# Antibody replacements against an archaeal SUI1 homolog

The target was the protein translation factor SUI1 homolog from Archaea.

Target sequence (residues named without a prefix): MPEICPKCGLPKEICACDILDKEEVRKIKVYATKKRFRKLVTIIEGLDGERLEQTAKELKQKLACGGTVKDGVIILQGNHTQKMKAMLKAQNYPEESITVIYGLN

Starting antibody Fv (heavy chain H: and light chain L:, each numbered sequentially): VH: QVQLVQSGAEVKKPGASVKVSCKASGYTSSDNAIHWVRQAPGQGLEWMGYILEEIDIIKYNEKFRGKATMTSDTSASTAYMELSSLRSDDTAVYYCARRTGYTSALAYWGQGTTVTVSS VL: DIVMTQSPSTLSASVGDRVTITCKASQDISDFLAWYQQKPGKAPKLLISDANKLQSGVPSRFSGSGSGTEFTLTISSLQPDDFATYFCQQSYSLPYTFGQGTKLEIK

The predicted pose of the binder on its target:
């Protein structure tokens, strides 16, 4: 499949940051929204596979917040949009792949 | 693999209501968001909203707030959209659609349900 | 609401032609832009997501480019199956909005 990782430029066999076909350059979208009972959540879209679950685990731990993974997205209790670009960068996601929409979406 | 199968065409009189169903079949999860899109005859596409019932998220395009009511039955993998107080300009094809889980683009579409409102 | 404007509204072309359809957003939408193909009586079919990501099963003669406010869909060598209406759609913010459509007709 993937011979060169588009994010790091290394062959995919030695690159640990990737995961395939549909997917070497995936855009990560972050936004806050209200649930039906006016509770705020932060939604993170664009991740998949084991990295989705790992990232969700790390974010919940570091933010000390509840959350879940459903329908291929990470859902975190509260509005964490102001911190999210920095937190995803700390988990080795490229800044250019991250779009944070500030304000409620 | 994933299919969205919608209920059949409806002919209604002004003032009536209609409820369109969208059943996910194949290897789908009942917690997937279902989007609704309308297309009036000879017109473009309009996004109406989406529902992800399991985590209590329902979003409406304000144009359709009060006209459309979206619900779902997660145990039946079925979403519903009810249109109330029908008028002739509600005549359209109504689609349900779903994303792939890693992009916000709508990858899976139902076959559409034609609702015709006439006296 | 983000207005998506397509041009041209109608395009006449012959089999084998290279065609380009443009979509302009009323504000920066990054690359949260999809292209759909629709034939009469059928549901839309997703061709391209995220501005330039070709969907599985879509012929490689289709390509997308652009970011920010201007986007293009290109068909490098038009085939009989490609005569249809094409829509762009932003998914940057709610409400999601579509372009008005471009009808691609046989010359």
């Amino acid at each position: 499949m993937p011979e060169i990782c588009p994010k790091c430029g290394l062959p995919k066999e030695i690159c640990a940051c990737d995961i395939l076909d549909k997917e070497e350059v995936r855009k990560i979208k972050v936004y806050a929204t209200k649930k039906r009972f006016r509770k705020l959540v932060t939604i993170i879209e664009g991740l998949d596979g084991e990295r989705l679950e790992q990232t969700a685990k790390e974010l919940k731990q570091k933010l000390a917040c509840g959350g879940t993974v459903k329908d291929g997205v990470i859902i975190l209790q509260g509005n964490h949009t102001q911190k999210m670009k920095a937190m995803l960068k700390a988990q080795n996601y490229p800044e250019e792949s991250i779009t944070v929409i500030y304000g409620l979406n | 693999q994933v299919q969205l199968v919608q209920s059949g065409a409806e002919v209604k009189k002004p003032g009536a209501s209609v409820k369109v169903s969208c059943k996910a079949s194949g290897y789908t999860s009942s917690d997937n968001a279902i989007h609704w899109v309308r297309q009036a005859p000879g017109q473009g596409l309009e996004w109406m909203g989406y529902i992800l019932e399991e985590i209590d998220i329902i979003k409406y395009n304000e144009k359709f707030r009060g006209k459309a009511t979206m619900t779902s039955d997660t145990s039946a993998s079925t979403a519903y959209m009810e249109l109330s107080s029908l008028r002739s300009d509600d005549t359209a094809v109504y689609y349900c659609a779903r994303r792939t889980g890693y992009t916000s683009a709508l990858a899976y579409w139902g076959q559409g349900t034609t609702v015709t409102v006439s006296s | 609401d983000i207005v998506m404007t397509q041009s041209p509204s109608t395009l006449s072309a012959s089999v084998g032609d290279r065609v380009t359809i443009t979509c302009k957003a009323s504000q920066d939408i990054s690359d949260f832009l999809a292209w759909y193909q629709q034939k009469p009586g059928k549901a839309p079919k997703l061709l391209i997501s995220d501005a330039n990501k070709l969907q599985s099963g879509v012929p490689s003669r289709f390509s997308g480019s652009g970011s920010g406010t201007e986007f293009t869909l290109t068909i490098s060598s038009l085939q009989p199956d490609d005569f249809a209406t094409y829509f762009c759609q932003q998914s940057y913010s709610l409400p999601y909005t579509f372009g008005q459509g471009t009808k691609l007709e046989i010359k």

Every structure and every effect on binding described here was predicted by a computer model, and none was measured.

## Step 1: H:isoleucine 58 to leucine

The starting design served as the first template, the running best against which replacements were compared. Its H:Ile58, in the CDR-H2 loop, rested against target Arg36. Replacing it with leucine reduced predicted binding. The variant could not be placed reliably on the target, so no contacts explained the cost of such a conservative change.

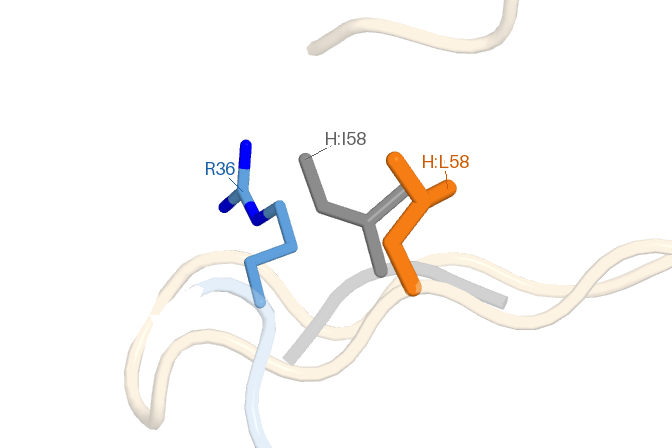
H:isoleucine 58 to leucine beside Arg36, with the old side chain gray, the new one orange and target residues blue. Dashes in these pictures mark polar contacts in a single prediction; a bond that most other predictions lack is treated as absent in the text.

## Step 2: H:tyrosine 50 to alanine

This replacement removed the aromatic ring of H:Tyr50, which only grazed target Tyr31. The variant underperformed in silico and had no dependable pose. The ring may have supported neighbouring antibody loops, a role that needs little direct contact with the target.

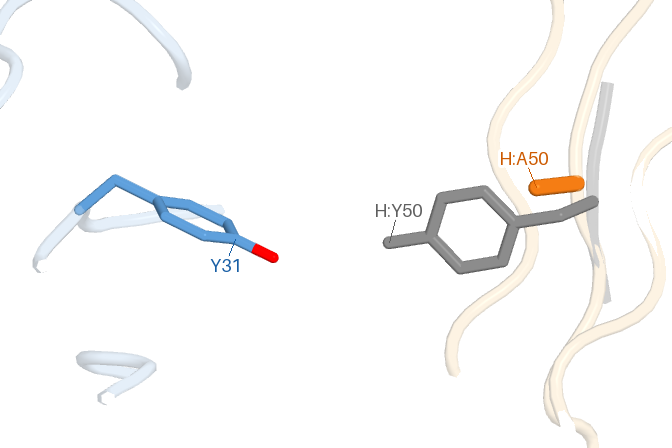
H:tyrosine 50 to alanine, shown with target Tyr31.

## Step 3: L:serine 91 to glycine and L:tyrosine 96 to arginine

In CDR-L3, L:Ser91 hydrogen-bonded through its backbone to target Lys29, which L:Tyr96 touched lightly. With both replaced, predicted binding was reduced and the docking became uncertain. Glycine could have loosened the loop, or arginine could have repelled the lysine, but the pair left those possibilities unresolved.

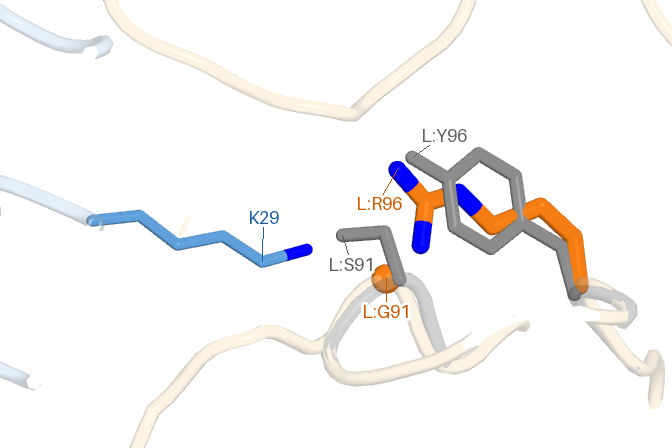
L:serine 91 to glycine and L:tyrosine 96 to arginine near target Lys29, overlaid on the template's pose.

## Step 4: H:tyrosine 102 to phenylalanine

H:Tyr102, in CDR-H3, lay against target Arg26, and phenylalanine kept its ring while removing the hydroxyl. Predicted binding was reduced. No trustworthy pose emerged, so a role for the hydroxyl in suiting this polar surface remained an inference.

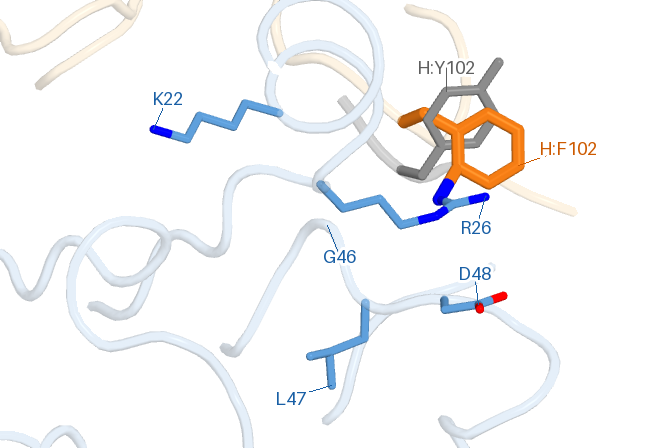
H:tyrosine 102 to phenylalanine among target Lys22, Arg26, Gly46, Leu47 and Asp48.

## Step 5: H:glycine 101 to phenylalanine and H:tyrosine 102 to glutamate

H:Gly101 skimmed target Leu47, Asp71, Gly72 and Val73, next to the contact between H:Tyr102 and Arg26. The double replacement underperformed the template in silico, and its placement was unreliable. Crowding where glycine had been and loss of the tyrosine ring were both plausible causes.

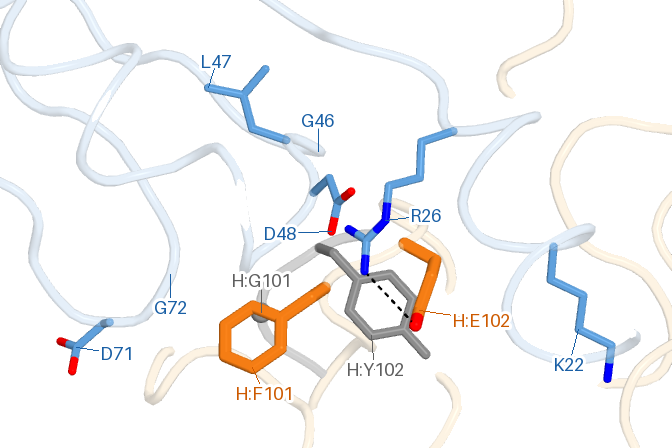
H:glycine 101 to phenylalanine and H:tyrosine 102 to glutamate, with target residues including Arg26, Leu47, Asp48 and Asp71.

## Step 6: H:isoleucine 57 to valine

H:Ile57 made glancing contact with target Thr33, Lys35, Val41 and Ile43. Shortening it to valine reduced predicted binding. The model settled on no convincing complex, though the extra carbon of isoleucine may have helped it reach this partly hydrophobic patch.

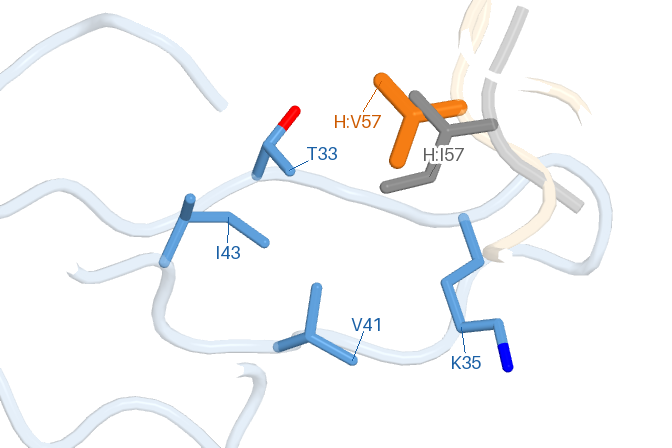
H:isoleucine 57 to valine, facing target Thr33, Lys35, Val41 and Ile43.

## Step 7: H:glutamate 53 to aspartate and L:tyrosine 92 to asparagine

H:Glu53 formed a salt bridge with target Arg36, while L:Tyr92 leaned on Ile101 and hydrogen-bonded through its backbone to Lys29. Shrinking both side chains gave a variant that underperformed in silico. Its pose was uncertain, and either a shorter reach to the arginine or lost aromatic packing could have been responsible.

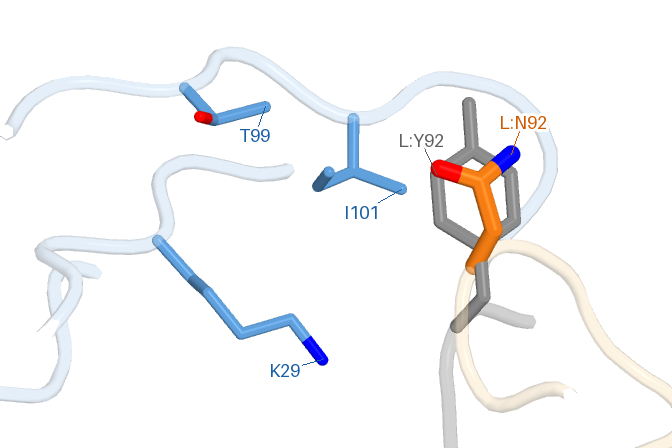
L:tyrosine 92 to asparagine, with target Lys29, Thr99 and Ile101.

## Step 8: L:lysine 53 to tyrosine

L:Lys53, in CDR-L2, sat against target Val25. Tyrosine reduced predicted binding and left no reliable structure to inspect. Because the nearby target sequence included Asp21, Glu23 and Glu24, a positive charge may have been useful here.

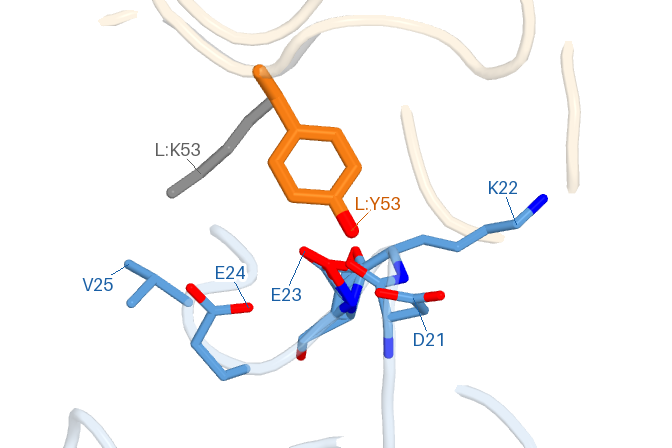
L:lysine 53 to tyrosine beside target Asp21 through Val25, overlaid on the template's pose.

## Step 9: H:isoleucine 55 to phenylalanine

H:Ile55 packed against target Ile75, and its backbone hydrogen-bonded to Lys35. The phenylalanine variant underperformed in silico, leaving the starting design as the template. The new contacts could not be assigned with confidence, but a broad ring may have fitted this site poorly.

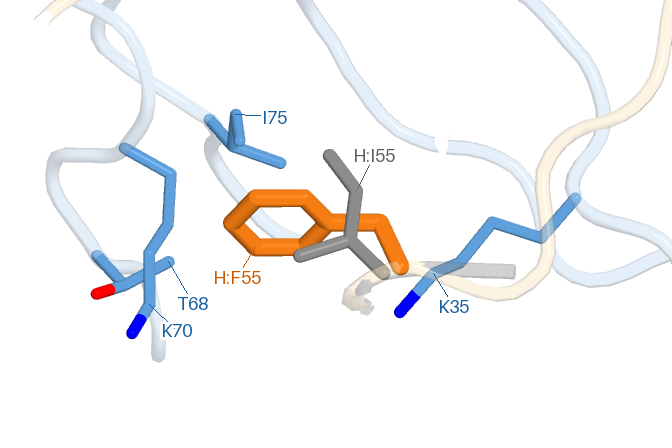
H:isoleucine 55 to phenylalanine near target Lys35, Thr68, Lys70 and Ile75, overlaid on the template's pose.

## Step 10: L:aspartate 31 to serine

L:Asp31, in CDR-L1, lay against target Lys27 and formed a salt bridge with it. With serine, predicted binding was greatly improved, and this variant became the template.

L:Ser31 kept the packing without the salt bridge, while H:Asn32 switched from packing against Asp71 to hydrogen-bonding with it. These changes did not readily explain so large a gain. One possibility was that stripping water from the aspartate had cost more than its ion pair repaid.

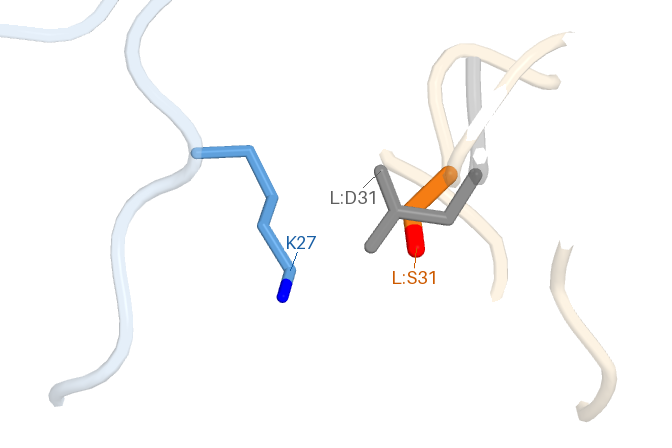
L:aspartate 31 to serine beside target Lys27.

## Step 11: H:isoleucine 55 to leucine

In the new template, H:Ile55 still touched target Ile75 and bonded through its backbone to Lys35. Its isomer leucine sharply reduced predicted binding.

H:Leu55 retained both contacts and also reached Lys70. However, H:Glu54 lost its salt bridge to Lys70, and Asp71 lost both a backbone hydrogen bond with H:Asp31 and packing from H:Arg99. Moving the side chain's branch point apparently disturbed the surrounding network.

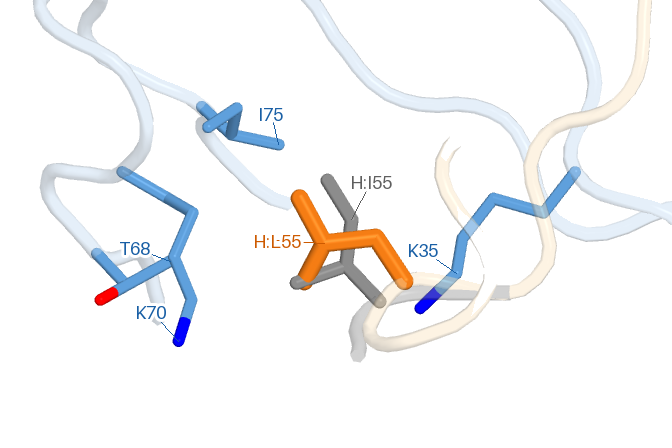
H:isoleucine 55 to leucine, with target Lys35, Thr68, Lys70 and Ile75.

## Step 12: H:aspartate 31 to arginine and L:phenylalanine 32 to tryptophan

H:Asp31, in CDR-H1, touched target Lys70 and shared a backbone hydrogen bond with Asp71. L:Phe32 nestled against Lys27, Lys29 and Thr99. The double replacement underperformed by a wide margin in silico and yielded no credible pose. Charge repulsion near Lys70 or an oversized ring on the light chain could each have contributed.

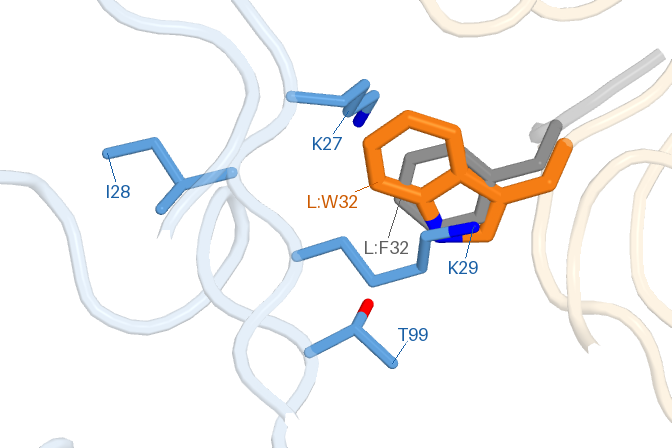
L:phenylalanine 32 to tryptophan among target Lys27, Ile28, Lys29 and Thr99.

## Step 13: H:leucine 52 to glutamate

H:Leu52, in CDR-H2, only brushed target Asp71. Predicted binding was reduced when glutamate took its place.

H:Glu52 formed a salt bridge with Lys70, and L:Lys53 gained one with Glu24. Meanwhile, Asp71 lost its hydrogen bonds to the backbones of H:Asp31 and H:Ala33, along with packing from H:Arg99. A negative charge so near Asp71 probably cost more than the new ion pairs supplied.

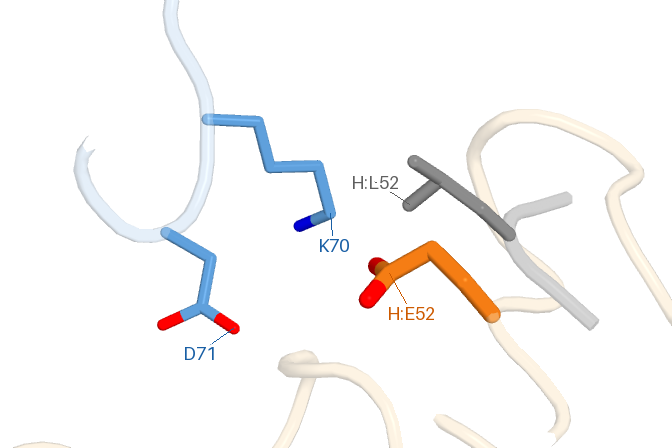
H:leucine 52 to glutamate beside target Lys70 and Asp71.

## Step 14: H:asparagine 32 to arginine and L:leucine 94 to lysine

H:Asn32 hydrogen-bonded to target Asp71, and the backbone of L:Leu94 bonded to Asn105. Together, the replacements outperformed the template in silico, and both were carried forward.

H:Arg32 packed against Asp71 in place of the hydrogen bond. L:Lys94 kept the bond to Asn105 and added one to Tyr31, which leucine's side chain could not have offered. That bond may have helped, but neither replacement was tested alone.

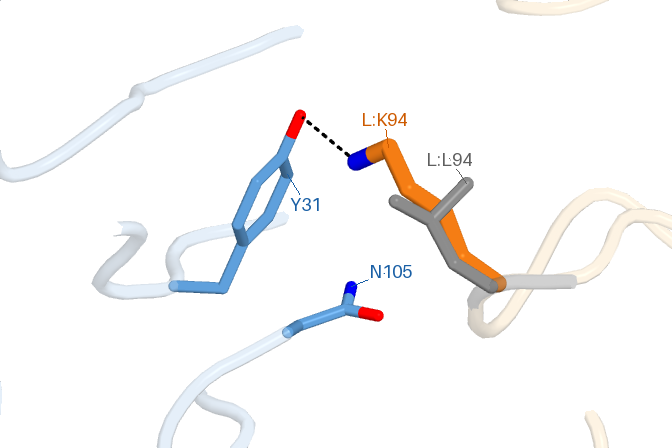
L:leucine 94 to lysine, with target Tyr31 and Asn105.

## Step 15: H:isoleucine 58 to leucine

The replacement from step 1 was repeated on the updated template, where H:Ile58 still rested on target Arg36. This time predicted binding was essentially unchanged, and the template kept isoleucine.

Leucine preserved the Arg36 contact, although neighbouring H:Ile57 lost its packing against Lys35. The contrast with step 1 suggested that tolerance here depended on the rest of the interface.

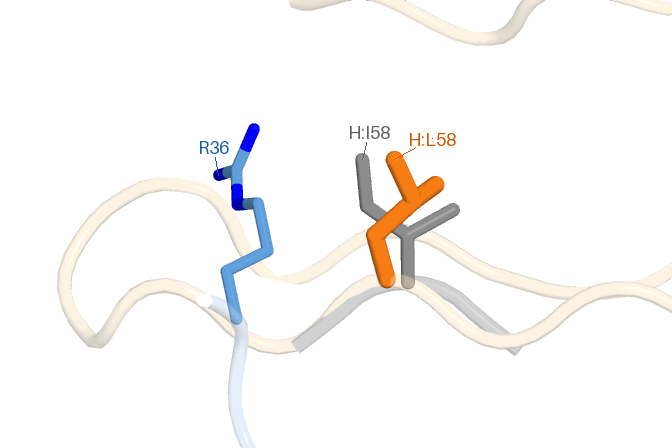
H:isoleucine 58 to leucine next to target Arg36.

## Step 16: H:isoleucine 55 to phenylalanine

H:Ile55 now contacted both Lys70 and Ile75 on the target, alongside its backbone bond to Lys35. Phenylalanine strongly reduced predicted binding and was not retained.

The ring touched Thr68, Lys70 and Ile75, and L:Lys94 gained packing against Asn105. Yet the Lys35 bond disappeared, as did the backbone bond between H:Asp31 and Asp71 and the salt bridge between H:Glu53 and Arg36. Taken with steps 9 and 11, this suggested that isoleucine's particular shape mattered more than hydrophobicity alone.

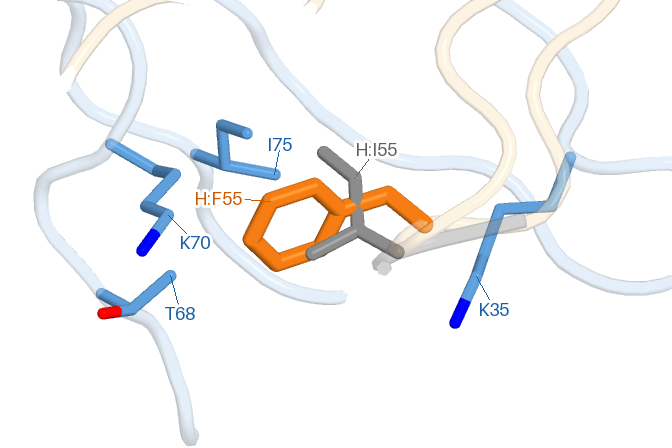
H:isoleucine 55 to phenylalanine among target Lys35, Thr68, Lys70 and Ile75.

## Step 17: L:serine 91 to isoleucine

L:Ser91 met the target through a backbone hydrogen bond to Lys29. Isoleucine improved predicted binding and entered the template.

The backbone bond persisted, and the new side chain added no target contact. Elsewhere, L:Lys94 gained packing against Asn105, while H:Arg32 lost its packing against Asp71. The contacts offered no clear explanation, although a branched side chain may have steadied CDR-L3.

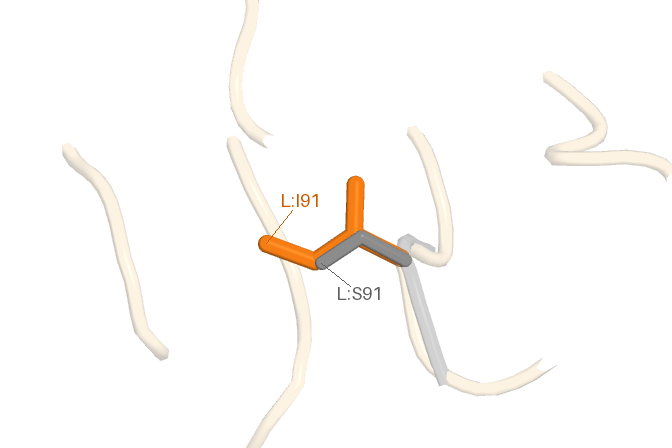
L:serine 91 to isoleucine, with no target residue near enough to be drawn.

## The best design and what the predictions favored

The step 17 variant ranked best overall and far outperformed the start in silico. It carried L:aspartate 31 to serine, H:asparagine 32 to arginine, L:leucine 94 to lysine and L:serine 91 to isoleucine.

Final sequence: VH: QVQLVQSGAEVKKPGASVKVSCKASGYTSSDRAIHWVRQAPGQGLEWMGYILEEIDIIKYNEKFRGKATMTSDTSASTAYMELSSLRSDDTAVYYCARRTGYTSALAYWGQGTTVTVSS VL: DIVMTQSPSTLSASVGDRVTITCKASQDISSFLAWYQQKPGKAPKLLISDANKLQSGVPSRFSGSGSGTEFTLTISSLQPDDFATYFCQQIYSKPYTFGQGTKLEIK

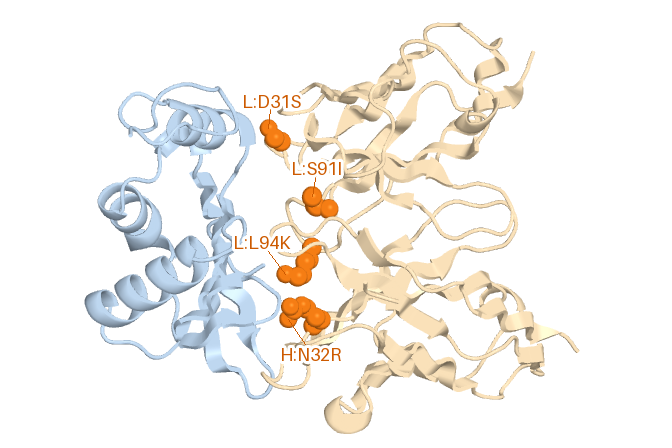
The whole final complex, with the target pale blue, the binder pale orange and side chains that differ from the start as orange spheres.

On the heavy chain, the predictions favored a polar network around target Lys70 and Asp71. In the confidently modelled final interface, H:Asp31 formed a salt bridge with Lys70, while H:Arg99 and the backbone of H:Ala33 held Asp71. Nearby, H:Tyr102 lay against Arg26, Gly46 and Asp48, and H:Ser104 hydrogen-bonded to Glu45. CDR-H2 was best served by isoleucine at H:55, against Lys70 and Ile75, and at H:57, against Lys35. H:58 tolerated leucine in one template only. H:Asp56 and H:Lys59 added hydrogen bonds along the stretch from Thr33 to Arg36.

On the light chain, the predictions favored a small neutral serine at L:31, lysine at L:53 and isoleucine at L:91. The rings of L:Phe32 and L:Tyr92 together covered Lys27, Lys29, Thr99 and Ile101, while the CDR-L3 backbone bonded to Lys29 and Asn105. L:Lys94 reached Tyr31, though its predicted benefit was established only together with H:Arg32.

The predictions argued against reshaping H:Ile55, placing an acid at H:52, and trimming H:Tyr50, H:Ile57 or H:Tyr102. They favored preserving the backbone hydrogen bonds to Asp71 and Lys35 over adding salt bridges or bulk at their expense.